Scientist: An arginine on the target's helix sits between two glutamates of an antibody Fv. The target is a DUF2922 domain-containing protein from Anaerococcus: MDNRKLKLYFKDASQNQKSISVDYPKTDYTPDELRSAMDRMLASNVLTTKFGTVTLKDKAELETITKRVLEIV

The starting Fv is: VH: QVELVQSGAEVKKPGESLKISCKGSGYTSINDLIGWVRQAPGKGLEWMGEIWPHNSNAEYSPSFQGQVTISADKSISTAYLQWSSLKASDTAMYYCARHNILAFAIPYWGQGTLVTVSS VL: DIALTQPASVSGSPGQSITISCTGTSSDVGRRLPVSWYQQHPGKAPKLMIYEDSKRSSGVSNRFSGSKSGNTASLTISGLQAEDEADYYCSSLDKDFTHFVFGGGTKLTVL

Predicted starting complex, target first:
């Protein structure tokens, strides 16, 4: 089973990036679901950089890591 | 496993204040939320609002804005639902619920706290 | 805000299949807003049965299935059993995904 992570990226007013990684609760997300969750996180002010709160949605990434064991013994 | 344990049943008179609690496991993710659901006797479920335990920012559904206060103390993994002045119409079962902002469903529910408000 | 309409009651005999409908007042229910379903036995907390329109929650029997067509979601229970007698609620979110909305509930009676 591949490990999957969802990374959400935001920026503050000075263009500094802040990201979070979330455990992968669903297999699919629509753009509306992602935008709405990210908008709520912005409105709640739960994320900050050293220059203040984040204010902009940047991107969302689904990261899948596949490992293949190579025979060496 | 996630468990939500609520405070015990309450019998109150109109005009009294009340604060009920919901204790869960630690709030380790910033995208976890604790919500509250009302169910009046013989009636359906109503979403009241929720709180981000990480920074104690509460959000309310439109019909409950200004009617109750939702708060949390993340140091003891506990969320609260509070009335400043109870009315008889506040008689209901109250459930706490835990969900992830990205789940769009409510997988974890407390056992409920029955609040009875009568003279 | 959206509203979700369910029939007040449905009934069926053991072994039959029944379907509970949940119709949204907005086409957003059919296009973008996910629907979930909860089972509630008397005196108990609701239990998540179906999420994301059709996905079963962990530990839920495959006798329970969800679907959505247009702005109507459906919960189907096949092989009806006495223990399925309960109240069933559909749920979705408001148009901006800021709070949950529940249907009025459907009482299922197993005759």
């Amino acid at each position: 089973m591949d490990n999957r992570k969802l990374k959400l990226y935001f920026k503050d007013a000075s263009q500094n990036q802040k990201s979070i990684s979330v455990d992968y609760p669903k297999t699919d997300y629509t753009p509306d679901e992602l935008r709405s969750a990210m908008d709520r996180m912005l409105a709640s002010n739960v994320l900050t950089t050293k220059f203040g709160t984040v204010t902009l949605k940047d991107k969302a990434e689904l990261e899948t890591i596949t490992k293949r064991v190579l025979e060496i013994v | 496993q996630v468990e939500l344990v609520q405070s015990g049943a309450e019998v109150k008179k109109p005009g009294e204040s009340l604060k009920i609690s919901c204790k869960g496991s630690g709030y380790t993710s910033i995208n976890d939320l604790i919500g509250w659901v009302r169910q009046a006797p013989g009636k359906g479920l109503e979403w009241m609002g929720e709180i981000w335990p990480h920074n104690s920012n509460a959000e309310y559904s439109p019909s409950f804005q200004g009617q109750v206060t939702i708060s949390a103390d993340k140091s003891i993994s506990t969320a609260y639902l509070q009335w400043s002045s109870l009315k008889a119409s506040d008689t209901a079962m109250y459930y706490c619920a835990r969900h992830n902002i990205l789940a769009f469903a409510i997988p974890y529910w407390g056992q409920g706290t029955l609040v009875t408000v009568s003279s | 805000d959206i509203a979700l309409t369910q029939p007040a009651s449905v009934s069926g005999s053991p072994g039959q299949s029944i379907t509970i409908s949940c119709t949204g007042t907005s086409s957003d229910v059919g296009r973008r807003l996910p629907v979930s379903w909860y089972q509630q036995h008397p005196g108990k907390a609701p239990k998540l049965m179906i999420y994301e329109d059709s996905k079963r929650s962990s530990g839920v029997s495959n006798r329970f299935s969800g679907s959505k067509s247009g702005n109507t979601a459906s919960l189907t229970i096949s092989g009806l059993q006495a223990e399925d007698e309960a109240d069933y609620y559909c749920s979705s979110l408001d148009k901006d995904f800021t709070h949950f909305v529940f249907g009025g509930g459907t009482k299922l009676t197993v005759l």

Colleague: Every structure and outcome here is computed, with no experiment behind it. HC and LC mark the antibody's heavy and light chains, each numbered sequentially; unmarked residues are the target's. Each variant builds on the reference, the best design so far.

Scientist: Is HC asparagine 57 to tyrosine, with LC phenylalanine 97 to tyrosine, an upgrade or a downgrade?

Colleague: HC Asn57 hydrogen-bonds to Ser44's backbone, and LC Phe97 lies against Asp32, Glu33 and Ser36. The prediction is a sideways move. Both tyrosines keep those neighbours, though the hydrogen bond goes.

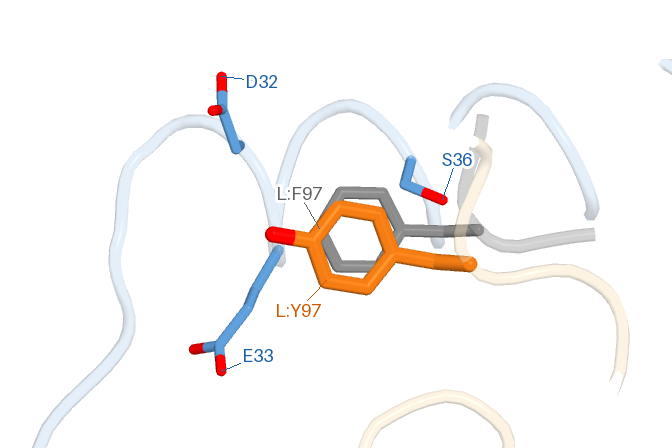
LC phenylalanine 97 (gray) to tyrosine (orange), beside target Asp32, Glu33 and Ser36 (blue). These views use one predicted model apiece and draw its polar contacts as dashes; only those that persist from model to model count as bonds in the text.

Scientist: Judge HC asparagine 31 to valine with HC tryptophan 52 to phenylalanine: does modelled binding drop?

Colleague: HC Asn31 grazes Val22, while HC Trp52 covers Met41, Ser44 and Val46. Predicted binding holds steady. The smaller ring keeps only Ser44, but valine reaches Met41, perhaps compensating.

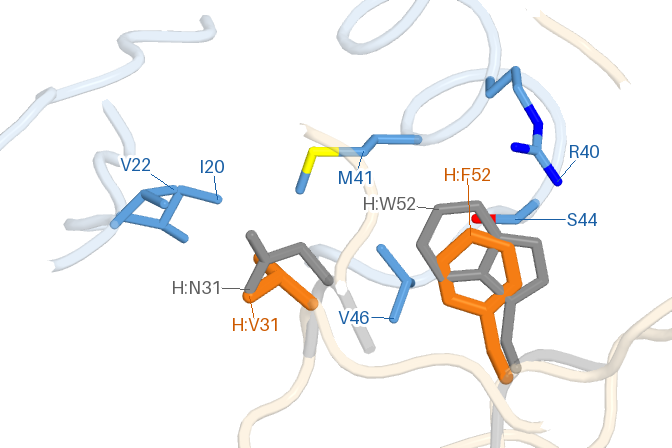
HC tryptophan 52 to phenylalanine and HC asparagine 31 to valine, near Met41 and Ser44.

Scientist: Is the target predicted to be bound less tightly after HC alanine 105 to arginine and LC phenylalanine 97 to tyrosine?

Colleague: HC Ala105 has no lasting contact; LC Phe97 rests on the helix. More tightly, by prediction, so this becomes the reference. Arginine lies against Tyr24 and hydrogen-bonds to its backbone, while tyrosine keeps the helix contacts. The added grip may outweigh a lost salt bridge between LC Arg32 and Asp32, though neither replacement is tested alone.

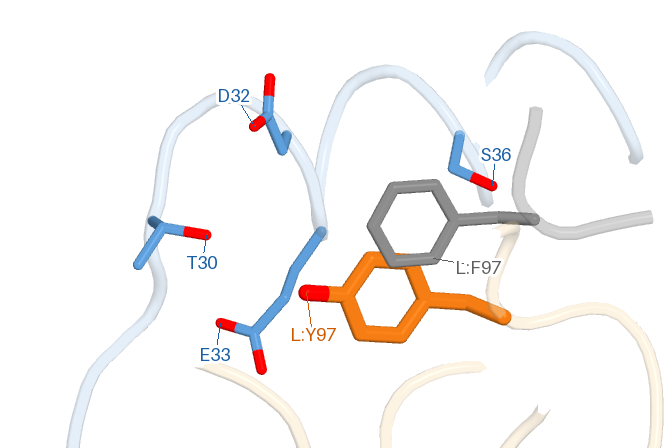
LC phenylalanine 97 to tyrosine, near Thr30, Asp32, Glu33 and Ser36.

Scientist: Before I order HC isoleucine 101 to leucine with HC arginine 105 to glutamate, is it expected to hurt binding?

Colleague: HC Ile101 touches Ala37 and Met41, and HC Arg105 holds Tyr24. Yes, predicted binding suffers badly. No reliable bound arrangement emerges, so contacts cannot explain why.

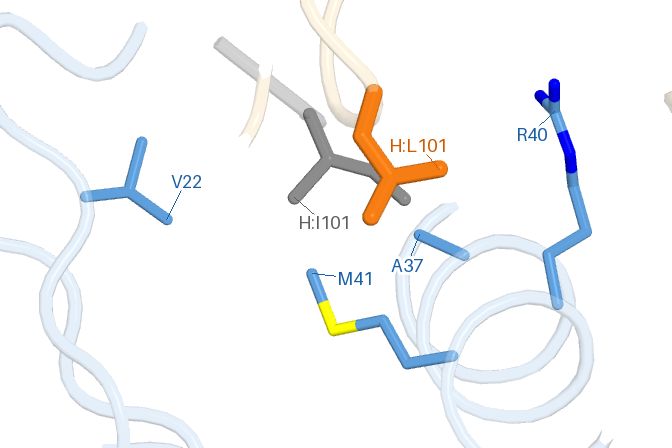
HC isoleucine 101 to leucine, with Ala37, Arg40 and Met41.

Scientist: Does computed binding get worse or better with HC asparagine 57 to tyrosine and HC leucine 102 to tyrosine?

Colleague: HC Asn57 touches Ser44; HC Leu102 sits between strands and helix, among Leu6, Leu8, Tyr29, Glu33, Leu34 and Ala37. Far better, the prediction says, and both carry forward. HC Tyr57 adds Ala43. HC Tyr102 keeps a backbone hydrogen bond to Tyr29 and reaches Val22, Met38 and Met41, plausibly filling this hydrophobic pocket more completely.

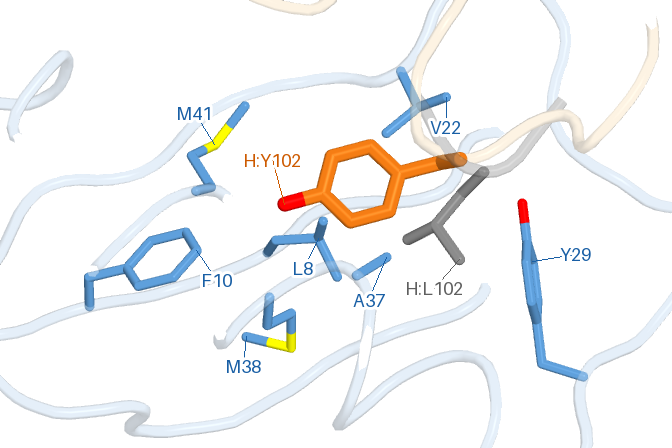
HC leucine 102 to tyrosine, among Leu8, Val22, Met38 and Met41.

Scientist: Upgrade or downgrade: HC asparagine 31 to leucine with HC histidine 54 to tryptophan?

Colleague: HC Asn31 hydrogen-bonds to Ser21's backbone, and HC His54 touches Val46. Neither, as modelled. Leucine meets Val22 and Met41 while tryptophan stays on Val46, perhaps an even trade of polar contact for packing.

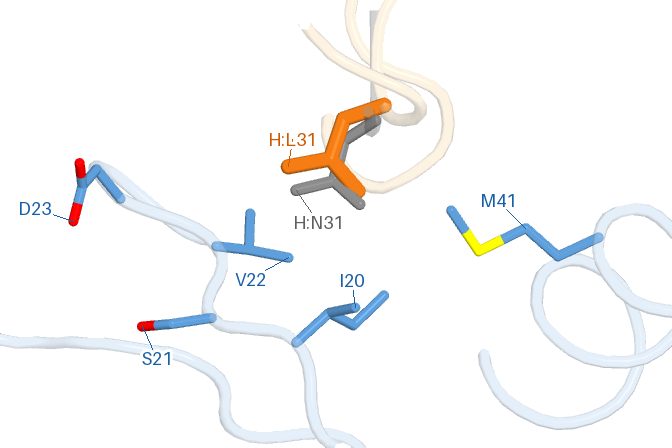
HC asparagine 31 to leucine, near Ser21, Val22 and Met41.

Scientist: Is binding expected to drop with HC tyrosine 102 to proline and LC glutamate 52 to aspartate?

Colleague: HC Tyr102 fills the pocket; LC Glu52 touches Lys26 and hydrogen-bonds to Thr27. Yes, predicted binding drops. Proline loses Leu8, Leu34 and Met38. The shorter aspartate pairs with Lys26 but leaves Thr27 and nears the like-charged Glu33. Either replacement could be responsible.

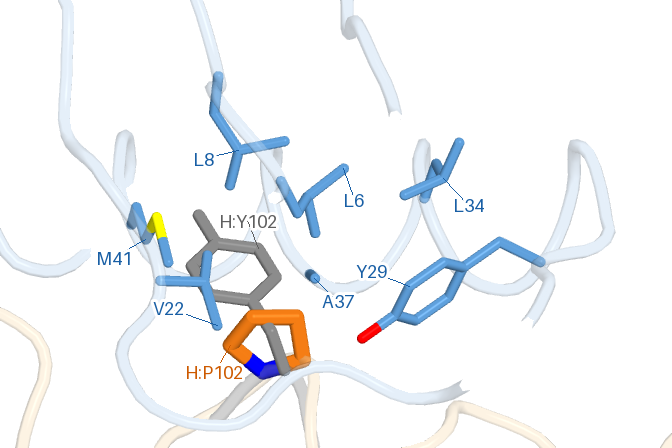
HC tyrosine 102 to proline, among Leu6, Val22, Tyr29 and Ala37.

Scientist: As modelled, is the target held less tightly after LC proline 34 to aspartate and LC lysine 55 to serine?

Colleague: LC Pro34 only brushes Lys26 and Glu33, and LC Lys55 touches Thr27. No, more tightly in the prediction, making this the reference. Serine has no stable contact, while aspartate forms a salt bridge with Lys26, an attraction that may outweigh repulsion from nearby Glu33.

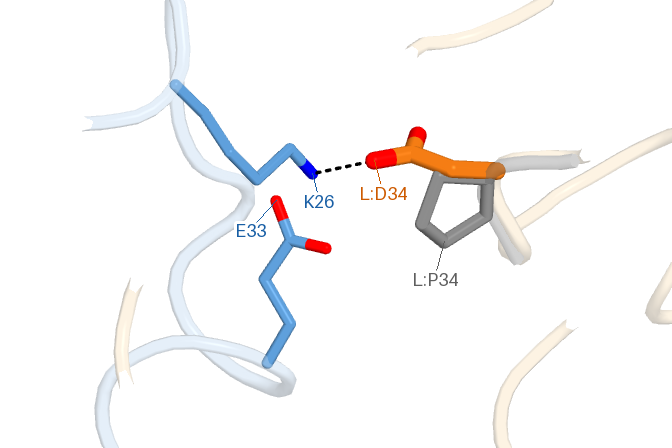
LC proline 34 to aspartate, beside Lys26 and Glu33.

Scientist: Before HC tyrosine 102 to leucine and LC aspartate 34 to serine go on the order sheet, do they hurt?

Colleague: The originals hold the pocket and Lys26, respectively. Yes, modelled binding suffers greatly. Leucine misses Val22, Met38 and Met41, and serine hardly reaches Lys26, so two anchors probably weaken together.

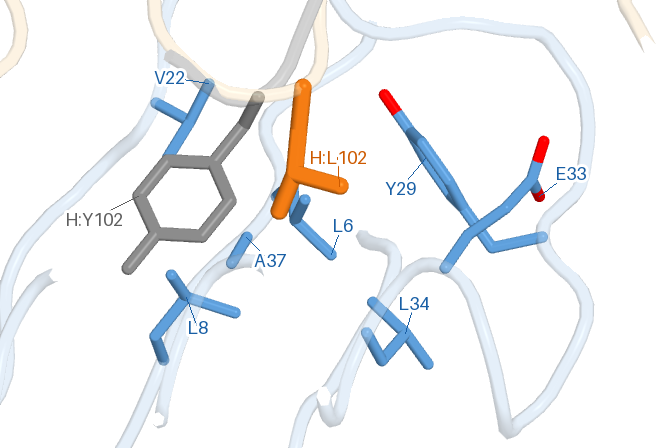
HC tyrosine 102 to leucine, among Leu6, Leu8, Leu34 and Ala37.

Scientist: Worse or better with HC tyrosine 102 to valine and LC tyrosine 97 to methionine?

Colleague: HC Tyr102 spans the pocket; LC Tyr97 covers Asp32, Glu33 and Ser36. Worse is the expectation. Valine touches only Leu6, Val22 and Tyr29, apparently too short to reach the helix, and methionine gives up Asp32.

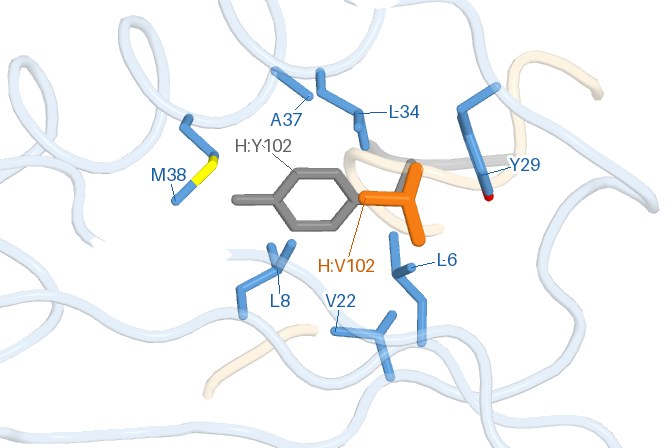
HC tyrosine 102 to valine, near Leu6, Val22 and Tyr29.

Scientist: Is HC alanine 103 to serine with LC aspartate 34 to tyrosine an upgrade or a downgrade?

Colleague: HC Ala103 skims Tyr24 and Lys26, and LC Asp34 pairs with Lys26. A large predicted downgrade. Serine only grazes Lys26; tyrosine leans on it but offers no opposite charge. The missing salt bridge is a likely cause, though it isn't isolated.

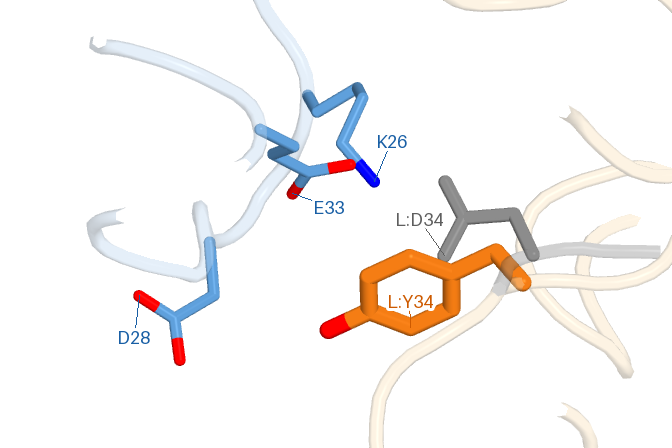
LC aspartate 34 to tyrosine, near Lys26, Asp28 and Glu33.

Scientist: Judge HC phenylalanine 104 to tyrosine with LC tyrosine 97 to arginine: does predicted binding drop?

Colleague: HC Phe104 touches Lys26 and Glu33, and LC Tyr97 lies along the helix. Yes, computed binding drops. Tyrosine adds Ala37 and a hydrogen bond to Glu33's backbone; arginine pairs with Asp32 and hydrogen-bonds to Ser36. Packing elsewhere on Leu34, Arg40 and Ala43 is lost, which may outweigh those gains.

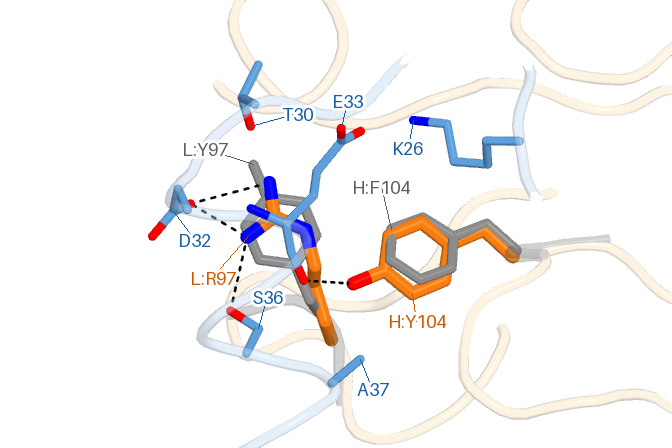
LC tyrosine 97 to arginine and HC phenylalanine 104 to tyrosine, near Asp32, Glu33 and Ser36.

Scientist: Will predicted binding be looser after LC glutamate 52 to glutamine and LC tyrosine 97 to arginine?

Colleague: LC Glu52 hydrogen-bonds to Thr27, and LC Tyr97 covers Asp32, Glu33 and Ser36. No, it is modelled as equally tight. Glutamine preserves the hydrogen bonds, which apparently need no charge, and arginine pairs with Asp32 without evident benefit.

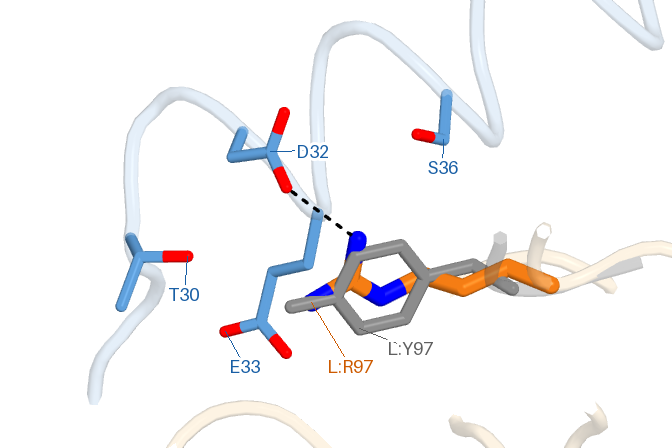
LC tyrosine 97 to arginine, beside Asp32, Glu33 and Ser36.

Scientist: Before I order HC asparagine 31 to valine with HC arginine 105 to valine, is there any harm?

Colleague: The originals hydrogen-bond to the backbones of Ser21 and Tyr24, respectively. No, the prediction is essentially neutral. Both bonds disappear and HC Val105 loses touch, but HC Val31 meets Val22 and Met41, possibly making up the difference.

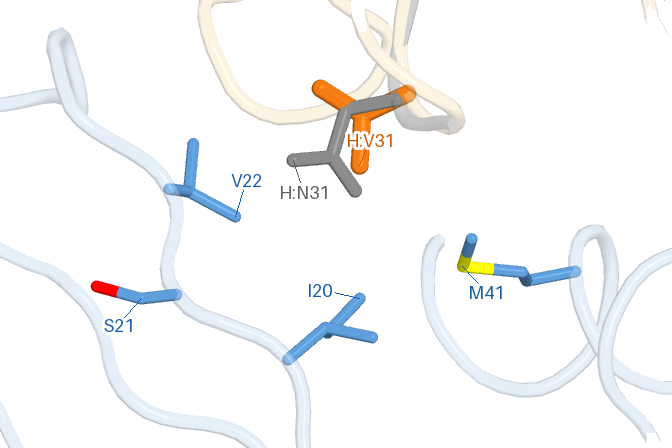
HC asparagine 31 to valine, near Ser21, Val22 and Met41.

Scientist: Does modelled binding get worse or better with HC glutamate 50 to histidine and HC arginine 105 to tyrosine?

Colleague: HC Glu50 forms a salt bridge with Arg40, and HC Arg105 bonds to Tyr24. Far worse, by prediction. Histidine makes no lasting contact and tyrosine just brushes Tyr24. Since the previous variant tolerates losing HC Arg105, I suspect the broken salt bridge.

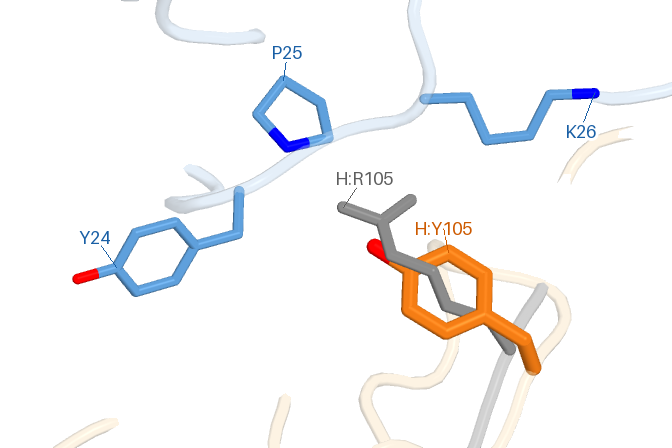
HC arginine 105 to tyrosine, beside Tyr24, Pro25 and Lys26.

Scientist: Upgrade or downgrade: HC tryptophan 52 to phenylalanine with HC tyrosine 102 to leucine?

Colleague: HC Trp52 covers Arg40, Ser44 and Val46, and HC Tyr102 occupies the pocket. A predicted downgrade. Phenylalanine retains only Ser44, and leucine loses Val22 and both methionines. The smaller side chains probably bury less surface.

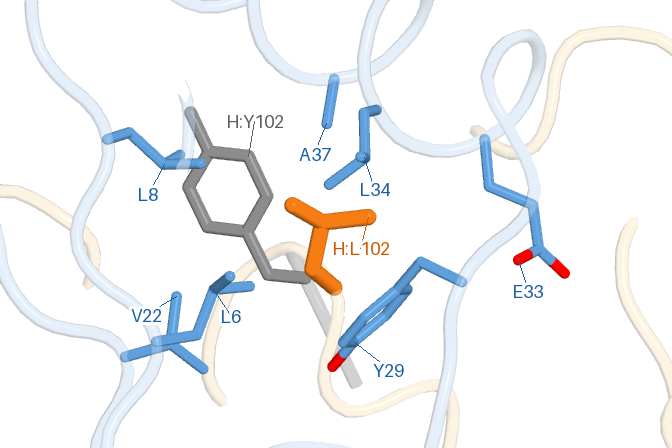
HC tyrosine 102 to leucine, among Leu8, Val22, Tyr29 and Leu34.

Scientist: Does computed binding drop with HC isoleucine 101 to phenylalanine and HC tyrosine 102 to phenylalanine?

Colleague: HC Ile101 rests on Arg40, beside HC Tyr102 in its pocket. Yes, predicted binding drops steeply. HC Phe101 adds Ala37 and Met41, and HC Phe102 loses only Leu34, so the contacts hardly explain so large a fall. Crowding or the missing hydroxyl might contribute.

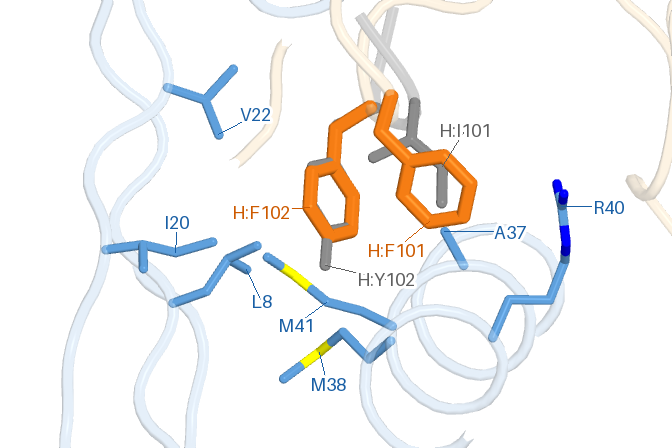
HC tyrosine 102 and HC isoleucine 101, each to phenylalanine, near Ala37, Arg40 and Met41.

Scientist: Which design ranks highest overall?

Colleague: The one carrying HC Tyr57, HC Tyr102, HC Arg105, LC Asp34, LC Ser55 and LC Tyr97. Its interface is confidently modelled, and it is predicted to bind far better than the start: VH: QVELVQSGAEVKKPGESLKISCKGSGYTSINDLIGWVRQAPGKGLEWMGEIWPHNSYAEYSPSFQGQVTISADKSISTAYLQWSSLKASDTAMYYCARHNIYAFRIPYWGQGTLVTVSS VL: DIALTQPASVSGSPGQSITISCTGTSSDVGRRLDVSWYQQHPGKAPKLMIYEDSSRSSGVSNRFSGSKSGNTASLTISGLQAEDEADYYCSSLDKDYTHFVFGGGTKLTVL

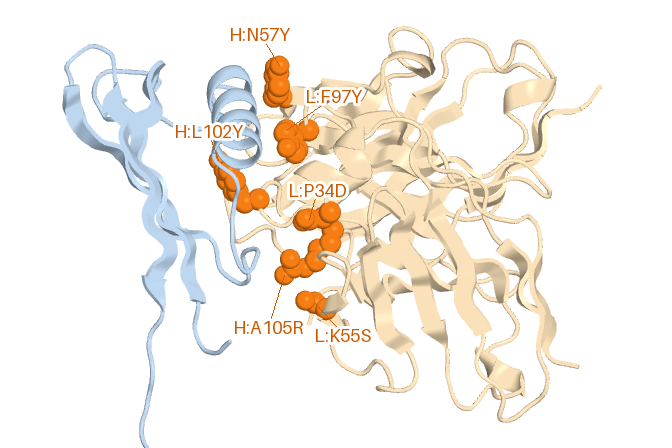
The final complex, with the target pale blue, the antibody pale orange and side chains differing from the start as orange spheres.

Scientist: So what does this target want from a binder?

Colleague: Paired replacements leave individual credit uncertain, but the predictions favor a filled hydrophobic pocket flanked by matched charges. That means tyrosine at HC 102 between strands and helix, aspartate at LC 34 facing Lys26, and glutamates at HC 50 and HC 59 facing Arg40. Aromatics at HC 52, HC 57, HC 104 and LC 97 cover the helix, while glutamate or glutamine at LC 52 reaches Thr27. HC 31 appears to accept polar or aliphatic side chains.

The predictions disfavor smaller residues at HC 102 and removing the acids at HC 50 or LC 34. Both variants that replace HC Ile101 fare far worse, so keeping it is prudent. Extra polar contacts on the helix do not necessarily improve predicted binding, especially when packing slips elsewhere.